# Reshaping a minibinder against a DUF1905 protein

The target was a DUF1905 domain-containing protein from the Parcubacteria group.

Target sequence: MKKVYSFGARVWLWPGIGGWHFVNVPDSISKDIRKNLGKGMIKIFASVGKTKWGTSLFPHKNSKAEFGYLISVKKIIRKKENIFENDTIKVVFNLK

Starting binder: DEEDEDEEDEILEEIFEIVWEVLEKLEKELEKGDVSEEEKKAAKEIMEKELLKRVEKLVKKAGNKSKRKRYIEIGKQLLKWFLKQWFKKKN

Computed backbone of the complex, before any changes:
Amino acid sequence: MKKVYSFGARVWLWPGIGGWHFVNVPDSISKDIRKNLGKGMIKIFASVGKTKWGTSLFPHKNSKAEFGYLISVKKIIRKKENIFENDTIKVVFNLK
Amino acid sequence: DEEDEDEEDEILEEIFEIVWEVLEKLEKELEKGDVSEEEKKAAKEIMEKELLKRVEKLVKKAGNKSKRKRYIEIGKQLLKWFLKQWFKKKN
């Protein structure tokens, strides 16, 4: 059985060009993943509401220089689920 | 168009992967011992050149000539953003 993770997080807009919207994976989940799978990008299946998509956990250092992961909430997903910057969403994902 | 958005999302994910690999190489080089400010600057410049080379290769494979400049600039900004985070001191 593949491990499934679930968390709520605030959507934030990346300040550069491109219009990326991200959520931060909570530290406890990030530590569990790094312990078992290492630090690189990890391919996942993610879902929000009724919409599922393939993406990756993107490695990232936070403002305290602590290592963690981001998930990109793609434009097509935001359209289908009516998601905007600063919304809090529930993300479910499993490793591929 | 959903197909166009899926393609751009995939290209952006690949750019993110390239940036991560470049950052990982830089991190390993900086861990090898005391690294001077000149050495850090040189390493960043080398990694920026590697990033540009790999993003151009990706964009050429995708055949999306009209967005080449945009994707290169996105990669540059993403690398710069991660480098800024890596030089923050812990509090």

Every structure and binding effect described here was predicted by computation, not measured.

## Mutant 1

The starting binder received Asp6Met, Leu12Lys, Trp20Ile and Glu73Val. Asp6 had grazed target Ile76, Leu12 lay on target Trp20, the binder's own Trp20 covered target Gly40, Met41 and Pro59, and Glu73 met target Ile17.

Predicted binding improved, and this mutant became the parent. The binder shifted, setting Ile20 against target Met41 and Phe58, while Lys12 hydrogen-bonded to target Ile17 and Trp20. Met6 and Val73 made no lasting contact. Those new bonds may have helped, though no mutation could be credited alone.

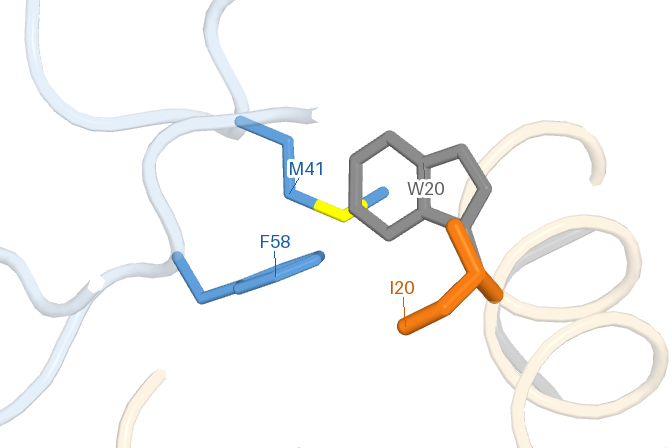
Trp20Ile beside target Met41 and Phe58, with the old binder laid onto the new pose, the old side chain gray, the new one orange and target residues blue. Throughout, dashed lines are the polar contacts of just the one model drawn; some don't hold up in repeat predictions, and the text doesn't count them.

## Mutant 2

Trp81Leu and Gln85Asp altered helix 3. Trp81 had nestled among target Trp12, Trp14, His60 and Leu70, while Gln85 touched target His60 and hydrogen-bonded to the backbone of target Lys61.

The pair made for a far worse predicted binder and was dropped. No reliable pose emerged, so there were no new contacts to read. Leucine may have been too small to replace the indole in that largely aromatic patch, although Asp85 could have shared the blame.

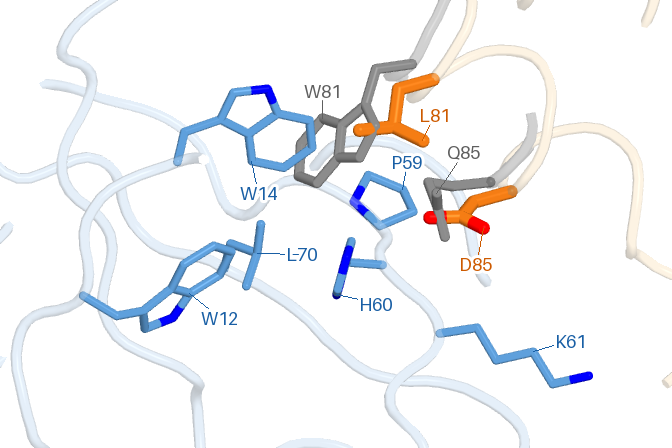
Trp81Leu and Gln85Asp with target Trp12, Trp14, Pro59, His60, Lys61 and Leu70.

## Mutant 3

Phe16Leu replaced a helix 1 ring that lay against target Trp20, Phe22, Phe58 and Ser72.

The computed consequence for complex formation was a gain, and Leu16 was kept. It retained target Phe22 and Phe58 as the pose shifted again. Binder Glu5 recovered a salt bridge to target Lys79, and binder Asp9 traded its salt bridge with target Lys75 for a bond to that residue's backbone. The smaller side chain probably let the helix settle more favorably.

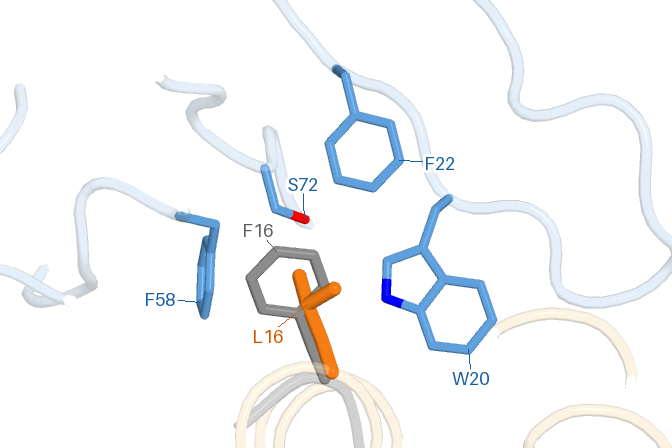
Phe16Leu among target Trp20, Phe22, Phe58 and Ser72, with the old binder laid onto the new pose.

## Mutant 4

Glu13Tyr and Ile15Tyr both fell in helix 1. Glu13 had hydrogen-bonded to target Thr55 and touched target Phe58 and Lys74; Ile15 rested on target Trp20.

This variant was predicted to bind less strongly, so the parent stayed. Tyr13 lay on target Thr55 and Phe58 and hydrogen-bonded to target Ser56, while Tyr15 remained on target Trp20. Binder Glu17 lost target Phe58. The rings may have crowded the interface, but the contacts gave no clear explanation.

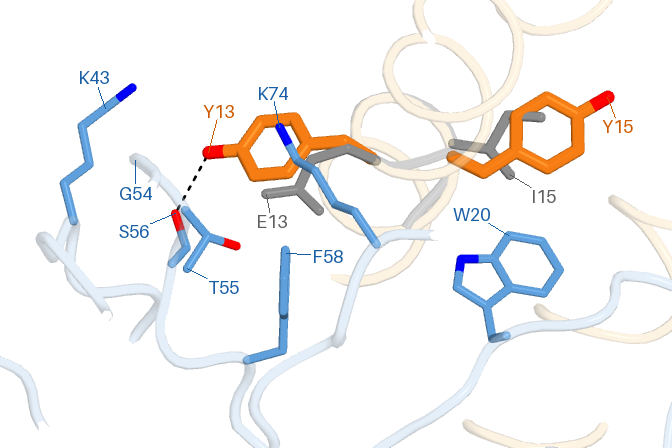
Glu13Tyr and Ile15Tyr near target Trp20, Thr55, Ser56, Phe58 and Lys74.

## Mutant 5

Glu24His in helix 1 came with Gln77Trp in helix 3. Glu24 had only brushed target Gly40, Met41 and Pro59, whereas Gln77 leaned on target Trp14 and hydrogen-bonded to the backbone of target Ile17.

Modelled binding was roughly preserved, and the parent was retained. His24 reached target Pro59, and Trp77 lay against target Ile17 without the hydrogen bond. New packing may have offset what the glutamine had supplied.

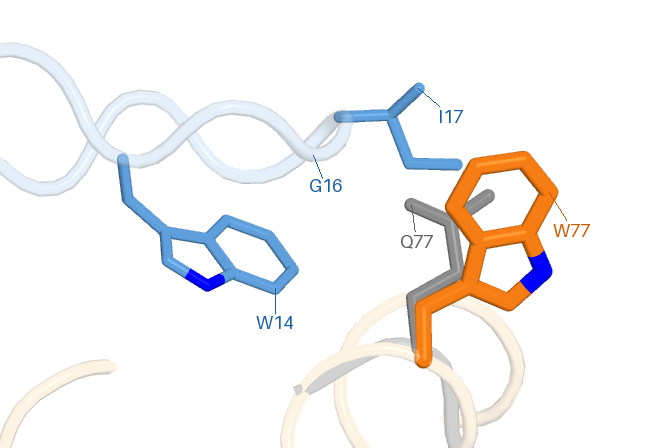
Gln77Trp beside target Trp14, Gly16 and Ile17.

## Mutant 6

Gln77Glu put an acid in place of the amide that touched target Trp14 and bonded to the backbone of target Ile17.

This made for an essentially unchanged binder in the prediction and was not adopted. Glu77 stayed on target Trp14 but lost the bond, plausibly because a carboxylate has no hydrogen to donate. That bond seemed to be worth little.

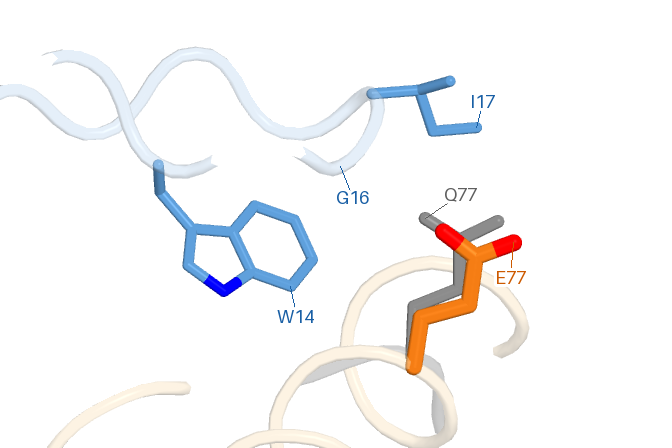
Gln77Glu beside target Trp14, Gly16 and Ile17.

## Mutant 7

Glu21Met changed a helix 1 residue that rested against target Met41.

For complex formation, the calculation showed no real difference, and the parent stood. Met21 only skimmed target Met41, suggesting that this position was too peripheral for a hydrophobic side chain to bury much surface.

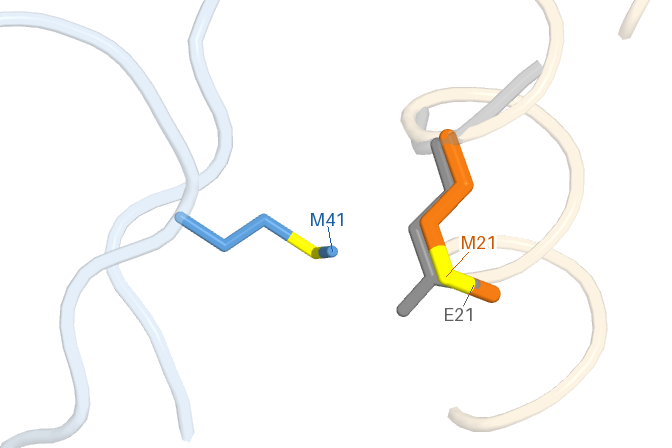
Glu21Met next to target Met41.

## Mutant 8

Ile74Ala shortened a helix 3 side chain that had contacted Ile17, Gly18 and Trp20 in a target loop.

The variant was expected to bind more strongly and became the parent. Ala74 still touched target Ile17 and Trp20, while binder Val73 gained target Ile17 and binder Lys90 reached target Ala65. Removing the branched side chain probably let this glycine-rich loop fit more closely against the helix.

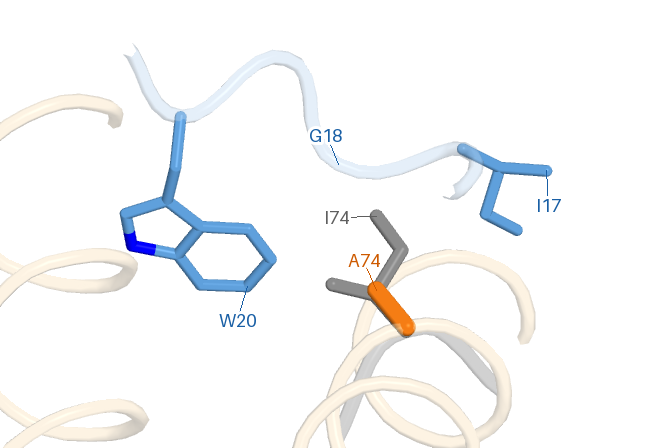
Ile74Ala against target Ile17, Gly18 and Trp20.

## Mutant 9

Glu5Asp was paired with Gln85Leu. Near the start of helix 1, Glu5 had formed a salt bridge with target Lys79; in helix 3, Gln85 now only grazed target Lys61, Asn62 and Ser63.

Computed binding improved, and both mutations were carried forward. Asp5 kept the salt bridge and added contact with target Lys75, while Leu85 remained as marginal as the glutamine. The shorter acid may have suited these lysines better, but it was not tested alone.

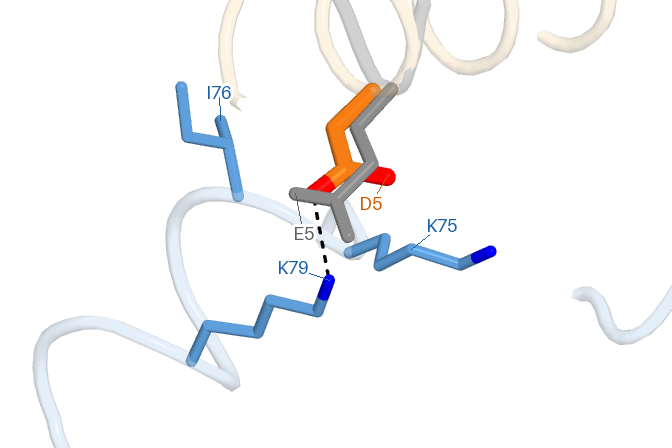
Glu5Asp near target Lys75, Ile76 and Lys79.

## Mutant 10

Glu17Val and Glu24Phe replaced acids along helix 1. Glu17 had lain on target Met41 and Phe58, and Glu24 hardly reached target Gly40, Met41 and Pro59.

Together they made for a better predicted binder, which became the parent. Val17 kept the same partners, Phe24 spread over target Lys39, Gly40 and Pro59, and binder Trp86 picked up target Lys61 and Phe67. Nonpolar side chains likely matched this surface better than carboxylates, which are costly to strip of water, though their separate shares were unknown.

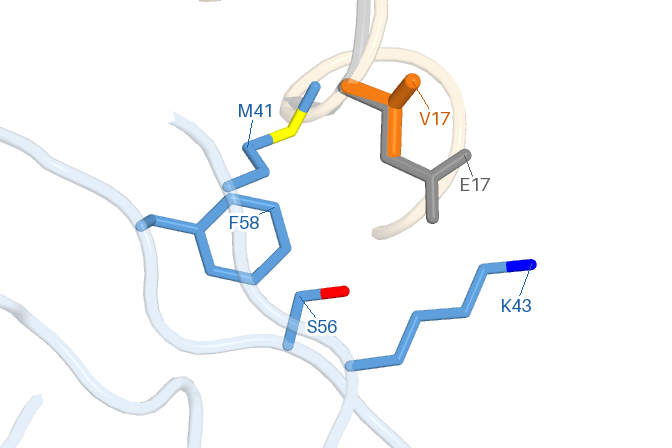
Glu17Val with target Met41, Lys43, Ser56 and Phe58.

## Mutant 11

Asp5Phe and Phe24Asp exchanged an acid and a ring within helix 1. Asp5 had touched target Ile76 and salt-bridged to target Lys75 and Lys79, while Phe24 covered target Lys39, Gly40 and Pro59.

Predicted binding was impaired, and the exchange was discarded. Neither new residue held a stable contact, and binder Trp86 lost target His60 and Lys61. Each site apparently lost the chemistry it favored: charge beside the lysines, and a flat face over glycine and proline.

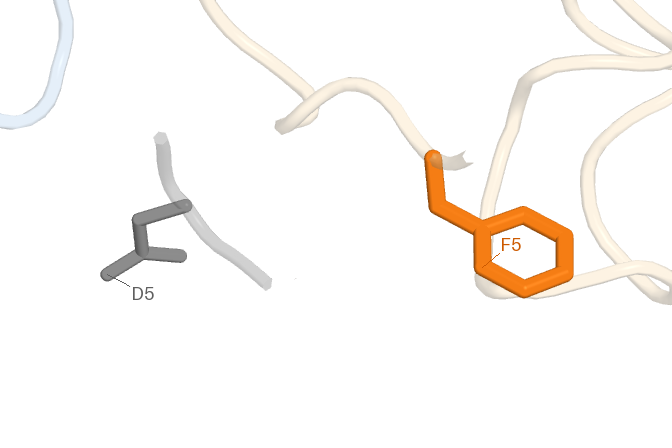
Asp5Phe, with the old binder laid onto the new pose and no target residue close enough to draw.

## Mutant 12

Asp9Met and Glu13Arg sat a turn apart on helix 1. Asp9 had touched target Lys74 and hydrogen-bonded to the backbone of target Lys75 and Ile76; Glu13 bonded to target Thr55 and lay on target Phe58.

In the model these made for a worse binder, and neither was kept. Met9 contacted the same target stretch without hydrogen bonds, and Arg13 found no steady partner. Aspartate had probably capped the start of the target helix, which methionine could not do, and arginine may have been repelled by nearby target lysines.

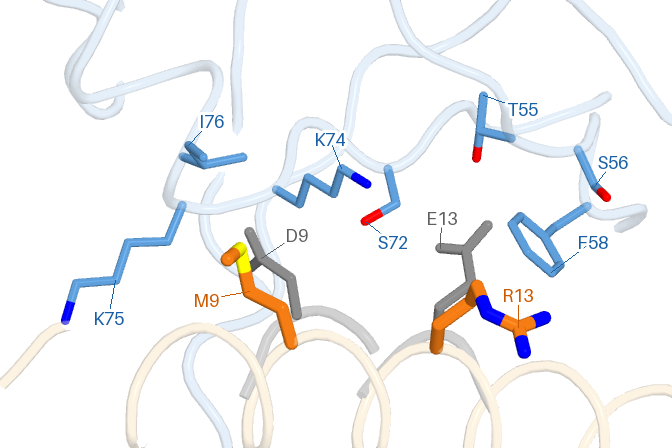
Asp9Met and Glu13Arg near target Thr55, Phe58, Lys74, Lys75 and Ile76.

## Mutant 13

Asp9Asn came with Arg70Asn. Asp9 had bonded to the backbone of target Lys75 and Ile76, and Arg70, in helix 3, to that of target Ile17.

The predicted effect on complex formation was a loss, leaving the parent in place. Asn9 kept only the bond to target Lys75, and Asn70 scarcely reached target Ile17. A neutral amide may cap a helix less well than a carboxylate, but losing the arginine's reach could equally have mattered.

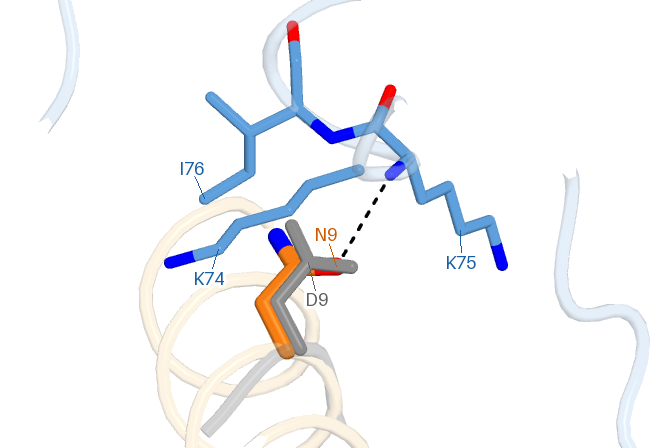
Asp9Asn beside target Lys74, Lys75 and Ile76.

## Mutant 14

Glu13His replaced the acid that hydrogen-bonded to target Thr55 and rested on target Phe58.

The variant was predicted to bind about as strongly and was not taken up. His13 touched both residues without the hydrogen bond, so neither that bond nor the negative charge appeared essential here.

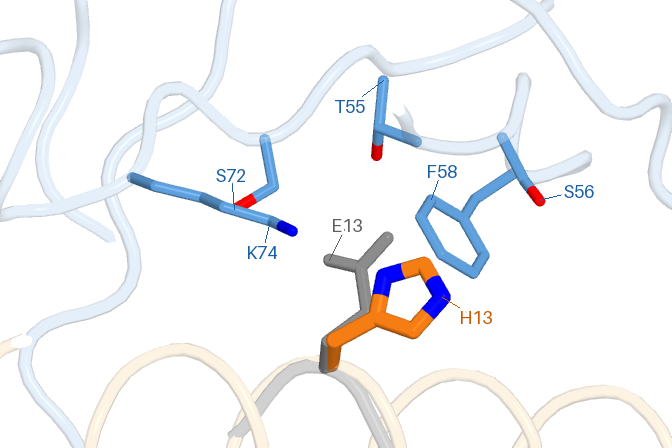
Glu13His with target Thr55, Ser56, Phe58, Ser72 and Lys74.

## Mutant 15

Lys12His, Ile20Phe, Lys32Ser and Trp81Tyr were made together. Lys12 had hydrogen-bonded to target Gly18, Gly19 and Trp20, and Ile20 touched target Met41 and Pro59. Lys32 had no regular target contact, while Trp81 lay against target Trp12 and Trp14.

Modelled binding was severely impaired, and the set was rejected. His12 lost the bonds to the glycine backbones, and Tyr81 kept only target Trp14. Phe20 added target Phe58, Ser32 stayed clear, and binder Trp86 lost target Lys61 and Phe67. Positions 12 and 81 were the likeliest culprits, the latter echoing mutant 2, but neither was isolated.

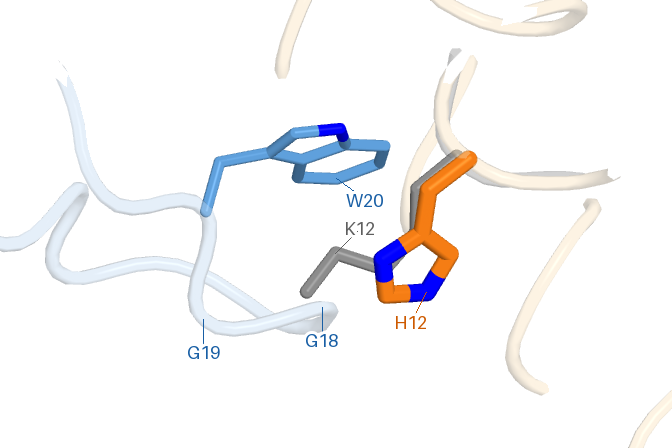
Lys12His against target Gly18, Gly19 and Trp20.

## Mutant 16

Val17Ile added a carbon to the binder side chain lying on target Met41 and Phe58.

That made for much the same predicted binder, and valine stayed. The isoleucine met the same partners, suggesting that either branched hydrophobe covered the available surface.

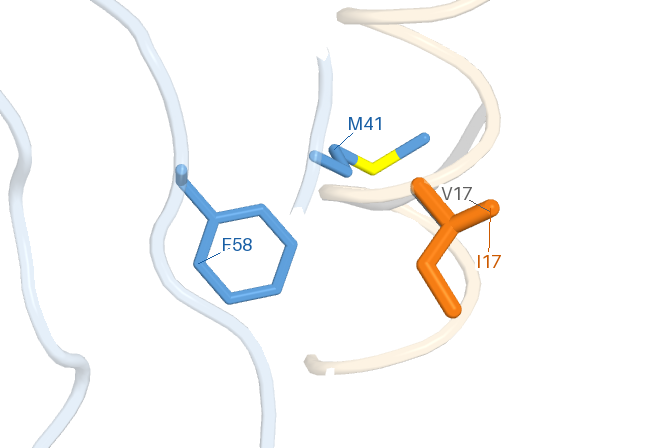
Val17Ile against target Met41 and Phe58.

## Mutant 17

Gln77Glu recurred in the current parent, where Gln77 touched target Trp14 and Ile17 and bonded to the latter's backbone.

The computed effect on complex formation was again negligible, and glutamine remained. Glu77 held only target Trp14, further evidence that this position's grip on target Ile17 was dispensable.

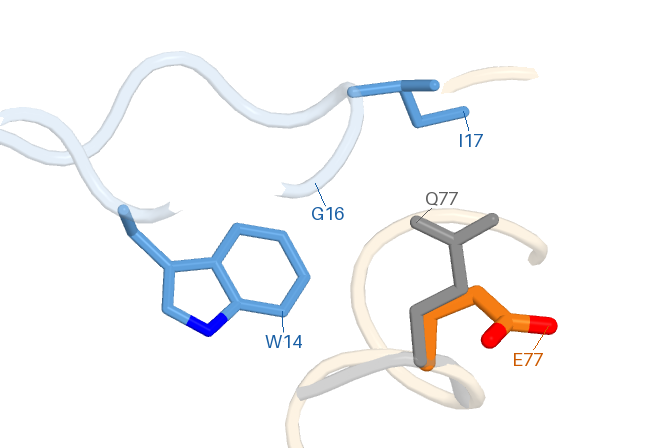
Gln77Glu with target Trp14, Gly16 and Ile17.

## Mutant 18

Leu16Phe was combined with Trp86Gln. Leu16 had sat on target Phe22 and Phe58, while Trp86, late in helix 3, spanned target Pro59, His60, Lys61 and Phe67.

This variant was expected to bind less strongly and was set aside. Phe16 gained no partners, Gln86 merely brushed target Lys61, and binder Phe24 and Glu27 both lost target Lys39. Mutant 3 had already favored leucine at position 16, so the cost of removing the indole, though plausible, remained uncertain.

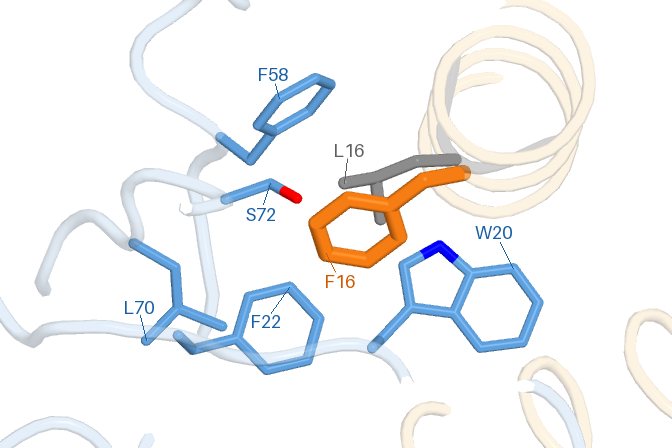
Leu16Phe among target Trp20, Phe22, Phe58, Leu70 and Ser72.

## The resulting design

The best design overall was mutant 10, predicted to bind far better than the starting binder, with a confidently modelled interface. It carried Glu5Asp, Asp6Met, Leu12Lys, Phe16Leu, Glu17Val, Trp20Ile, Glu24Phe, Glu73Val, Ile74Ala and Gln85Leu.

Final binder: DEEDDMEEDEIKEEILVIVIEVLFKLEKELEKGDVSEEEKKAAKEIMEKELLKRVEKLVKKAGNKSKRKRYIVAGKQLLKWFLKLWFKKKN

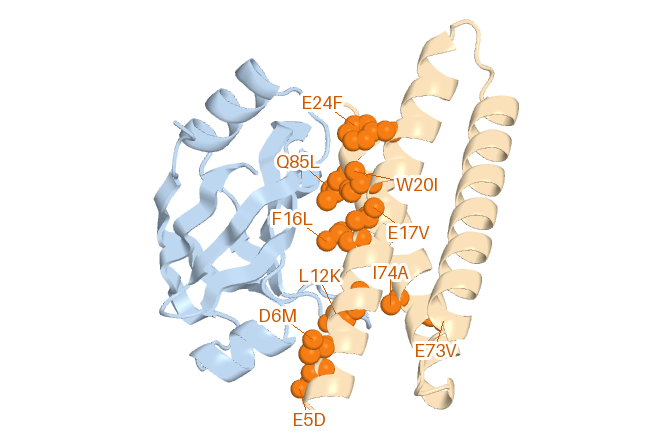
The whole final complex, with the target pale blue, the binder pale orange and side chains that differ from the start as orange spheres.

## What the target wanted from a binder

On binder helix 1, the predictions favored aspartates at positions 5 and 9, the first pairing with target Lys75 and Lys79 and the second bonding to the backbone of target Lys75 and Ile76. Lysine at 12 engaged the target's glycine-rich loop. Modest aliphatic side chains at 16, 17 and 20 covered target Phe22, Met41, Phe58 and Pro59, and phenylalanine at 24 extended the contact to target Lys39 and Gly40.

On helix 3, they favored alanine at 74 against target Trp20, tryptophan at 81 against target Trp12 and Trp14, and probably arginine at 70 and tryptophan at 86. Only the gains at 16 and 74 came from single mutations; the other preferences were inferred from combinations. Binder positions 21 and 77 tolerated what was tried, and 13 accepted histidine.

The predictions argued against bulk at binder positions 16 and 74, removing the acids at 5 and 9, or placing an acid at 24, and more tentatively against arginine at 13 or tyrosines at 13 and 15. Replacing binder Trp81 looked riskiest, since both of the largest predicted losses included it.